Swapping side chains on a minibinder against a Coriobacteriales thioredoxin

The surface this binder covered lay along the C-terminal helix of a thioredoxin from Coriobacteriales and spilled onto the strands beside it. It mixed a hydrophobic patch with charged and polar side chains, and the 63-residue binder met it mostly with its second helix. All structures and outcomes below were computed, and none was confirmed by experiment.

Target sequence: MHLRELAPGEQLEDIIASSPLALLQFGTQSCAPCGALHQKIDSWLDEREKTPGHLPLAAVYISLDEHPALAAQADVLSAPTLRFYAEGQLWAEAKGYFSLEAFLGRAERAEQILQEGTASQTR

Starting binder: SVERVAAILASYDKEENFLFLRPHLGIKDPGVELSEEQKEFLRELAQQPGMKQVVEDFLKDIQ

In the starting model, binder L19 sat among target A86, W91, A110, I113 and L114. Binder E15 and E16 paired with target R106 and R109, while binder F20, P23 and H24 followed the target helix toward Q121. Each variant was made from the best design so far, which I call the parent sequence. Swaps always refer to the binder.

The first variant, P23T in the second helix, was predicted to bind better than the parent sequence. Proline had rested against target L114, with a backbone hydrogen bond to Q121. Threonine kept both and also reached target G117, and binder K28 picked up a salt bridge to target E87. Replacing the rigid proline may have let this end of the helix settle more comfortably. P23T was carried forward.

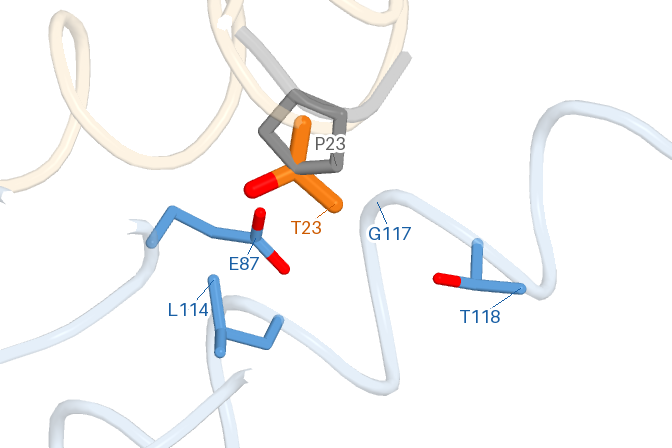
P23T near target E87, L114, G117 and T118, with the old side chain in gray, the new one in orange and target residues in blue. The close-ups each come from a single predicted structure, whose polar contacts are dashed; the text follows the consensus of the predictions, so the two can differ.

Scoring placed K28F, in the loop after that helix, below the parent sequence. The lysine's salt bridge to target E87 gave way to a ring lying against the same glutamate. Phenylalanine cannot balance a negative charge, which probably explained the decline, and the lysine stayed.

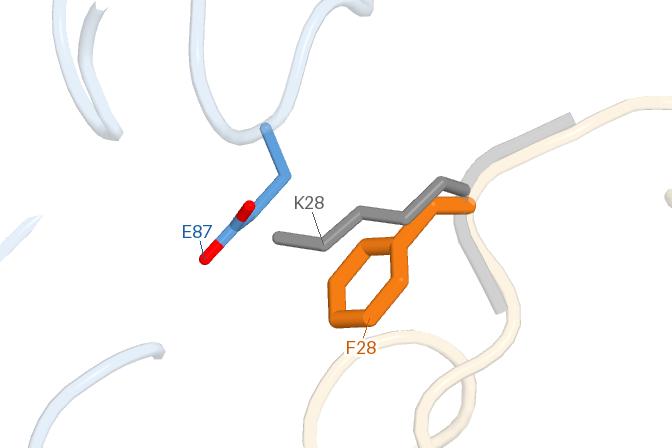
K28F beside target E87.

Computationally, the variant carrying E15D, L19F and K28Q bound far less well than the parent sequence. It had no reliable docked position, so its new contacts could not be read. The swaps shortened the acid that paired with target R106, put a bulky ring in the hydrophobic patch and removed the charge facing target E87. Crowding at position 19 was plausible, but no single swap could be blamed.

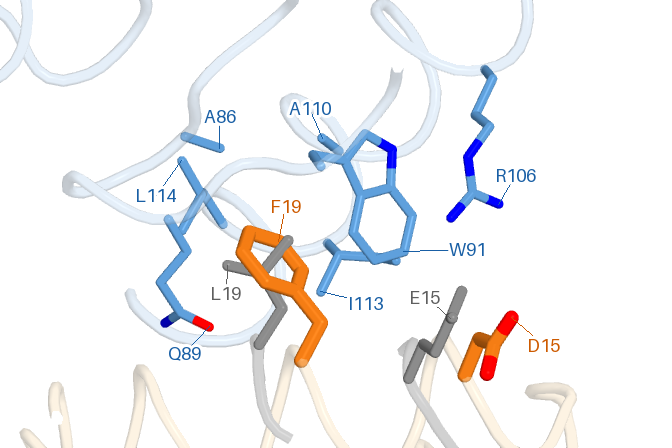
L19F and E15D with target A86, Q89, W91, R106, A110, I113 and L114.

E15L, L19A and L25K together made what was likely a far poorer binder, and again the model could not place it with confidence. Leucine at 15 could not pair with target R106, and alanine at 19 was too small to cover the patch around target W91. Binder L25 had only grazed target Q121. Losing charge pairing and buried surface at once may have been too much.

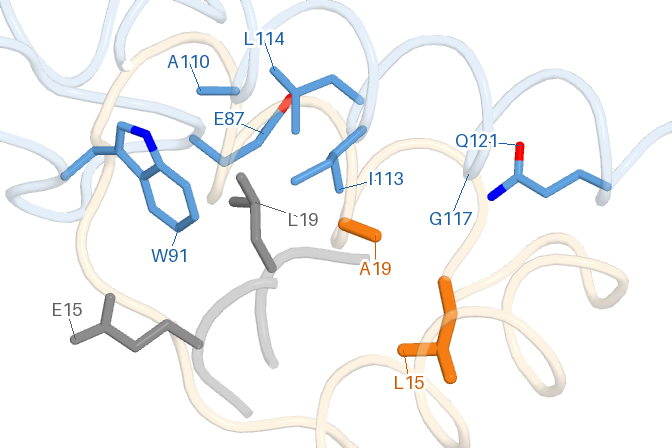
L19A and L15 from the E15L swap, laid onto the parent pose, with target E87, W91, A110, I113, L114, G117 and Q121.

I8H, in the first helix, scored about level with the parent sequence. Isoleucine had leaned on target E116, and histidine did the same while adding a hydrogen bond to target S120. A hydrogen bond at an exposed edge often gains little, since water can supply one just as well. The swap was not kept.

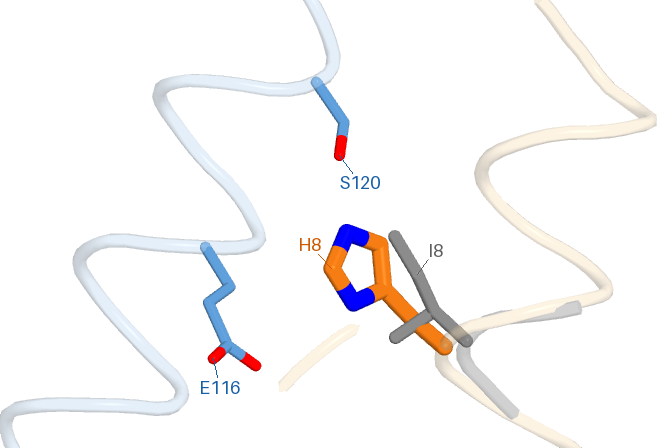
I8H next to target E116 and S120.

With E16A, L19Q and F20L, predicted binding fell far below that of the parent sequence, and no dependable complex emerged. Binder E16 had paired with target R109 and lain against W91 and I113, which alanine was poorly equipped to do. Glutamine brought a polar amide to the hydrophobic patch, and leucine replaced the ring over target E116 and G117. Their separate effects could not be told apart.

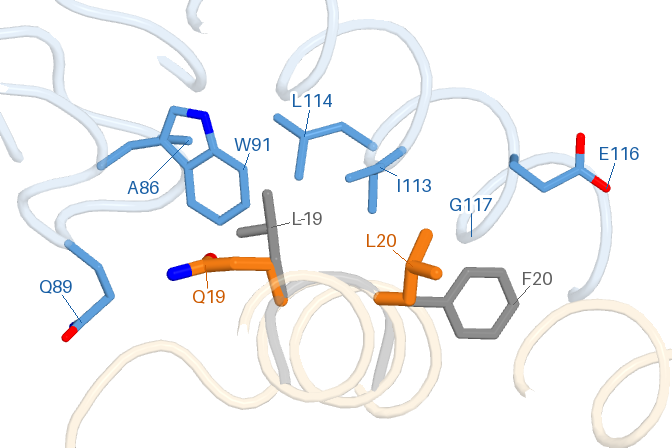
L19Q and F20L, laid onto the parent pose, with target A86, Q89, W91, I113, L114, E116 and G117.

Q53K, in the fourth helix, was likely on par with the parent sequence. Neither side chain made lasting contact with the target. The backbone hydrogen bond from binder T23 to target Q121 dropped out of this model at no apparent cost, and the parent sequence was unchanged.

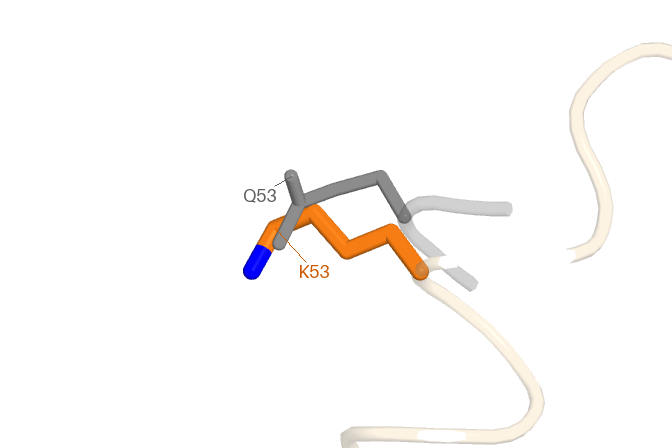
Q53K, with no target residue close enough to draw.

Scoring put H24F, in the second helix, above the parent sequence. Histidine had hydrogen bonded to the backbone of target G117 and lain against S120 and Q121. Phenylalanine gave up that bond but kept the packing and its own backbone hydrogen bond to target Q121. A nonpolar ring costs less to strip of water, which may have outweighed the lost bond. H24F joined P23T in the parent sequence.

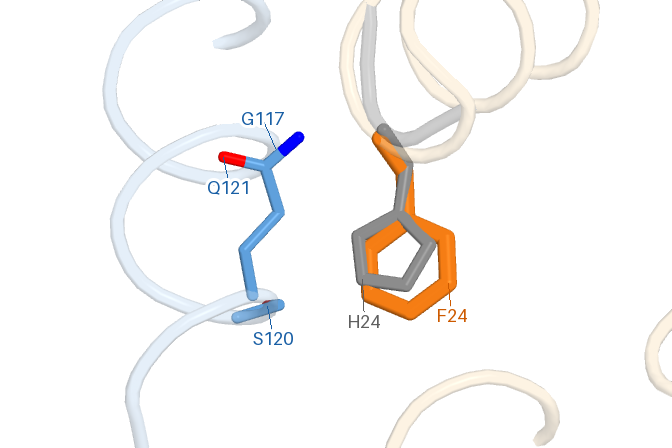
H24F with target G117, S120 and Q121.

The variant with E16Q, L19Q and F20L was computed to bind much less favorably than the new parent sequence, and its placement was uncertain. Glutamine at 16 preserved the length of the side chain but not the charge that paired with target R109. Keeping that length did not rescue the combination, which also disturbed binder L19 and F20 where they met target I113.

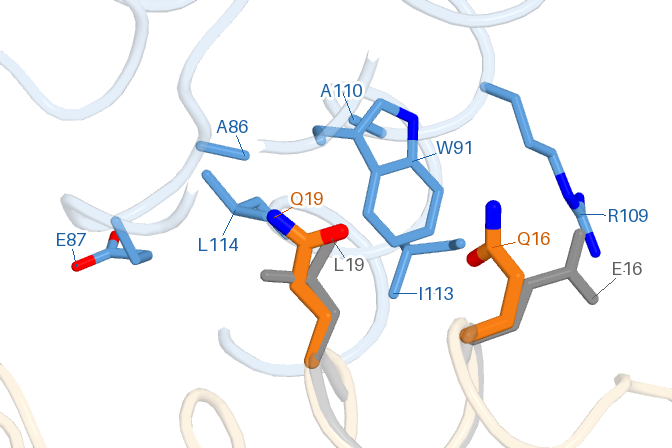
L19Q and E16Q, laid onto the parent pose, with target A86, E87, W91, R109, A110, I113 and L114.

K39R, in the third helix, was expected to bind about as well as the parent sequence. It exchanged one positive side chain for another away from the interface. Binder R4 no longer lay against target R123, to no evident effect, and the swap was dropped.

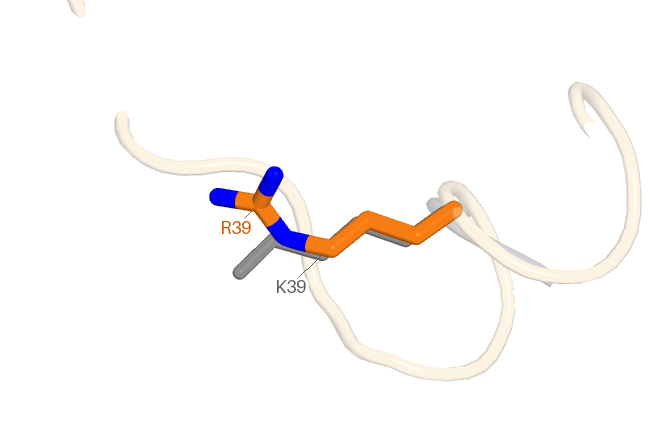
K39R, with no target residue within drawing distance.

V2I, at the start of the first helix, also scored level with the parent sequence. Neither valine nor isoleucine held a steady contact with the target, so the extra carbon had nothing there to cover. The contact between binder R4 and target R123 again disappeared, and valine was retained.

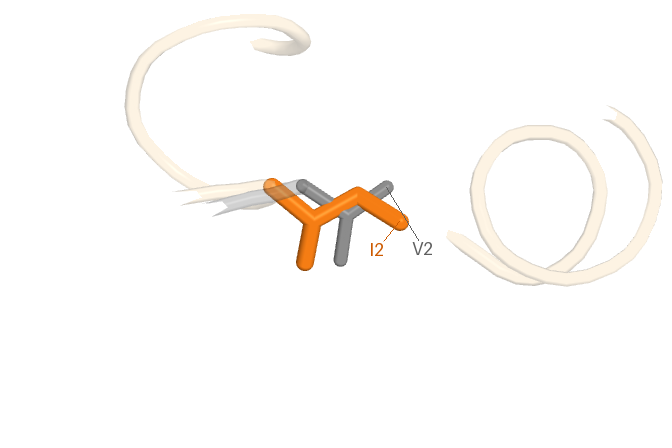
V2I, with no target residue near enough to show.

Computationally, the binder carrying F20H alone bound far worse than the parent sequence, with no trustworthy docked arrangement. Phenylalanine had lain across target I113, E116 and G117. Glycine has no side chain, so it leaves a flat spot on a helix that a large nonpolar ring can cover. Histidine is smaller and more polar, and probably suited that spot badly. This was the reverse of the exchange at position 24, and the model preferred phenylalanine at both.

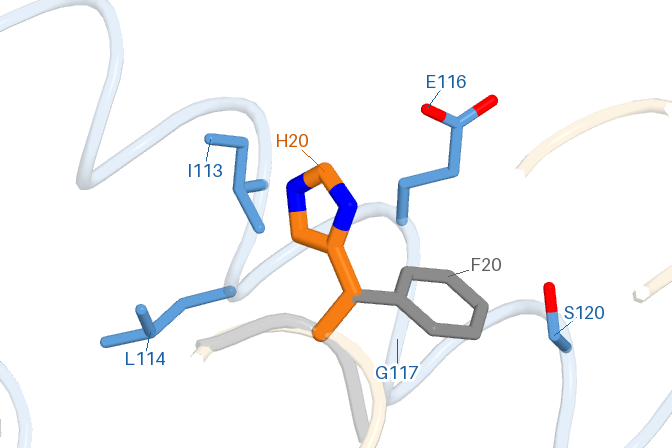
F20H, laid onto the parent pose, with target I113, L114, E116, G117 and S120.

I8V, E15D and F24Y together gave a likely poorer binder than the parent sequence. Valine only brushed target E116, where isoleucine had made fuller contact. Aspartate kept the contacts with target W91 and R106, tyrosine kept those with S120 and Q121, and binder R22 gained a hydrogen bond to target Q89. With so much preserved, the contacts did not clearly explain the decline. None of the swaps was kept.

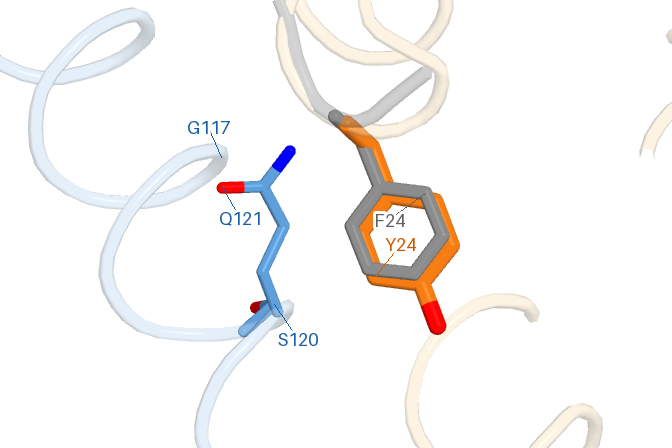
F24Y with target G117, S120 and Q121.

Scoring placed the combination of Y12N, E16D and K28R far below the parent sequence. In the loop before the second helix, tyrosine had covered target R109 and I113, whereas asparagine only hydrogen bonded to R109. Aspartate at 16 paired with both target R106 and R109 but lost W91, and binder E15 lost its hold on W91 and R106. Arginine at 28 made only glancing contacts, as lysine had in this parent. The shorter side chains may have sacrificed packing that the rearranged polar contacts could not replace.

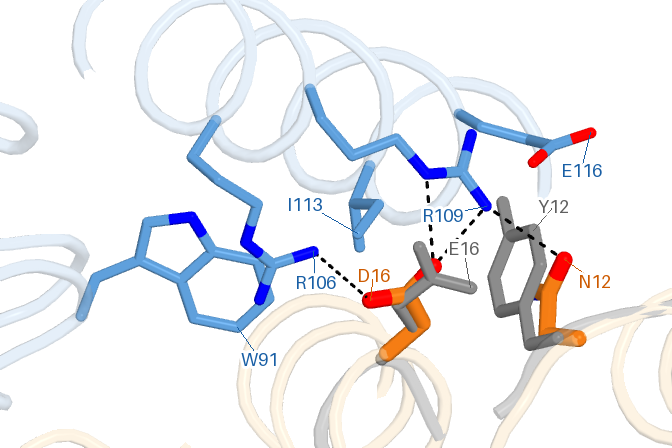
E16D and Y12N with target W91, R106, R109, I113 and E116.

The variant carrying I8T, L19I and F24L was predicted to bind much more weakly than the parent sequence. Threonine hardly reached target E116. Isoleucine at 19 still met target W91, A110, I113 and L114 but lost A86 and E87, and leucine at 24 stayed against target S120 and Q121 without the backbone hydrogen bond. Binder R4 also drew away from target R123. Isoleucine branches closer to the backbone than leucine and may have fitted less well, though the swaps were not tested separately.

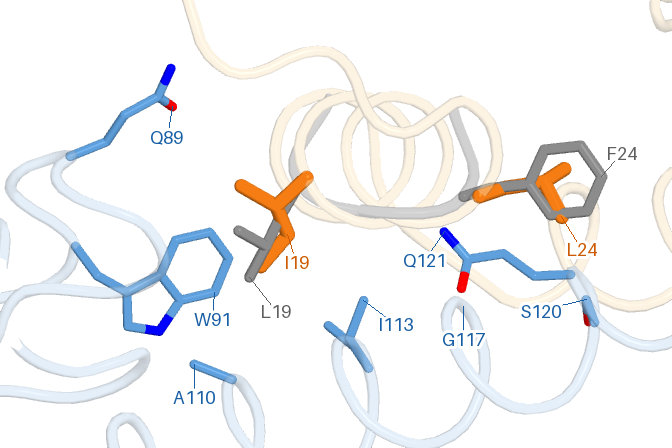
L19I and F24L with target Q89, W91, A110, I113, G117, S120 and Q121.

S1N, at the binder's N-terminus, was likely no better or worse than the parent sequence. Serine and asparagine, both small and polar, merely skimmed target R123. Serine stayed.

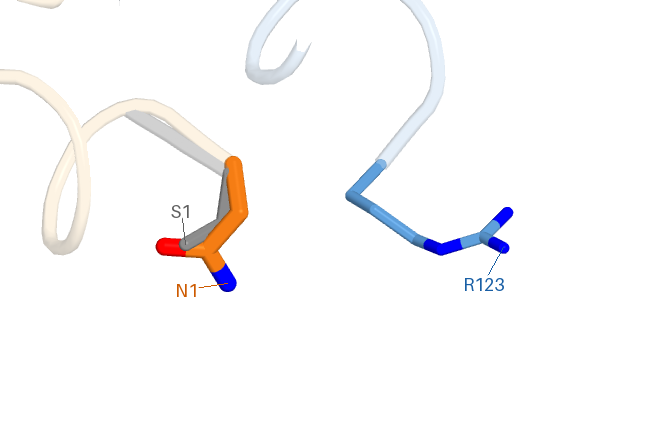
S1N beside target R123.

E16Q on its own scored far below the parent sequence. Glutamine still lay against target W91 and I113, but the salt bridge to R109 was gone. Since the two side chains are nearly the same shape, this was good evidence that the negative charge mattered. Charge alone evidently gave no guarantee, because the earlier variant containing E16D had kept the bridge and still fared badly.

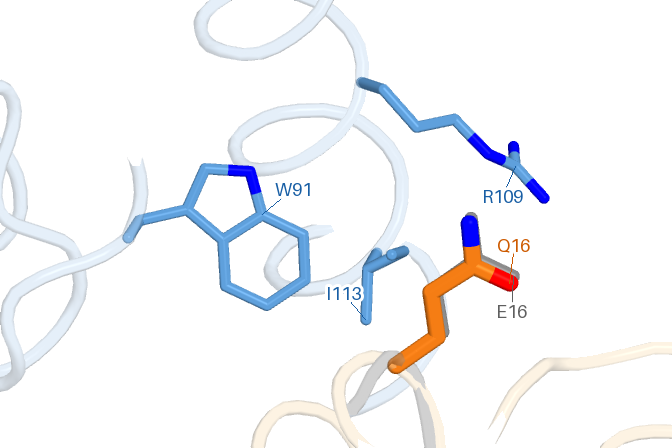
E16Q with target W91, R109 and I113.

Computationally, the binder carrying T23R, G26R and D29K bound more favorably than the parent sequence. Arginine at 23 kept threonine's contacts with target L114, G117 and Q121, and added a salt bridge to E87 and a hydrogen bond to T118. In the following loop, glycine had scarcely met target Q121, while arginine lay against it and hydrogen bonded to it. Position 29 stayed out of steady contact before and after.

Elsewhere, binder S1 gained a backbone hydrogen bond with target R123 and binder F20 reached target S120, while binder Y12 and E15 lost their packing on target R109 and W91, respectively. Arginine's long stem and charged tip seemed well suited to this mixed surface, but the gain belonged to the set as a whole. All three swaps were carried forward.

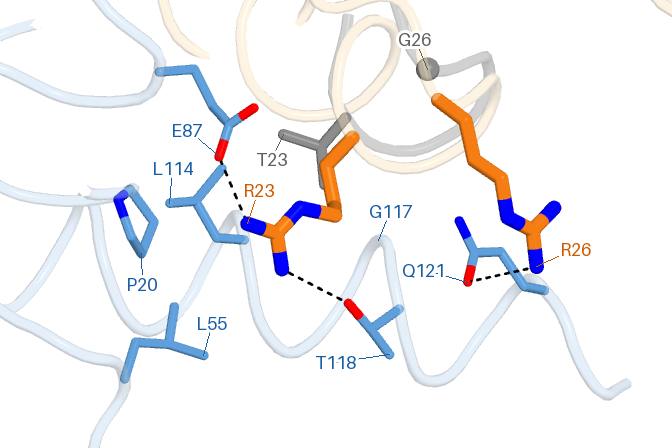
T23R and G26R with target P20, L55, E87, L114, G117, T118 and Q121.

E44K, in the third helix, was likely on par with that parent sequence. The charge reversal happened away from the target, with no steady contact for either residue. Binder E15 regained its contact with target W91 without a clear benefit, and the swap was not kept.

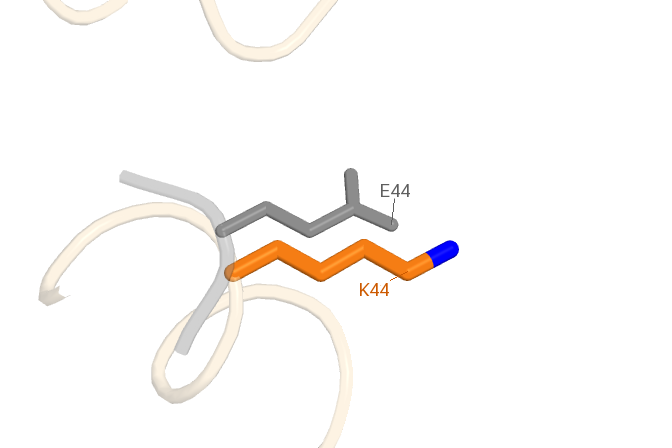
E44K, with no target residue close enough to appear.

The best design overall therefore differed from the start by P23R, H24F, G26R and D29K. It was predicted to bind far better than the starting binder, and its interface was modelled with confidence.

Final binder: SVERVAAILASYDKEENFLFLRRFLRIKKPGVELSEEQKEFLRELAQQPGMKQVVEDFLKDIQ

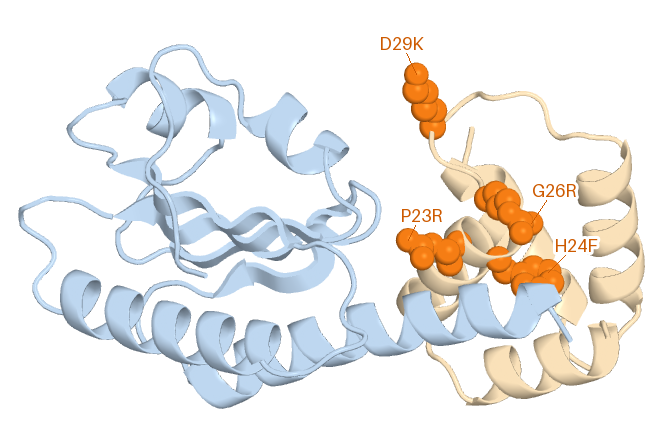
The whole final complex, with the target in pale blue, the binder in pale orange and the side chains that differ from the start as orange spheres.

For this target, the predictions favored an interface carried by the binder's second helix. The clearest needs were glutamate at 16 for target R109 and a nonpolar ring at 20 over target E116 and G117. Leucine at 19 filled the patch formed by target A86, W91, A110, I113 and L114, and every variant that replaced it did far worse, although always alongside other swaps. Binder Y12 on target I113 and binder E15 at target R106 looked worth keeping, with the same caveat.

Further along, the predictions favored phenylalanine at 24 against target S120 and Q121, lysine at 28 near target E87 and, as part of a combined change, arginines at 23 and 26 reaching target E87, T118 and Q121. They argued against neutralizing position 16, making position 20 polar, putting an aromatic ring at 28, or shrinking several interface side chains at once. Single swaps at the binder's N-terminus or in its third and fourth helices made little predicted difference.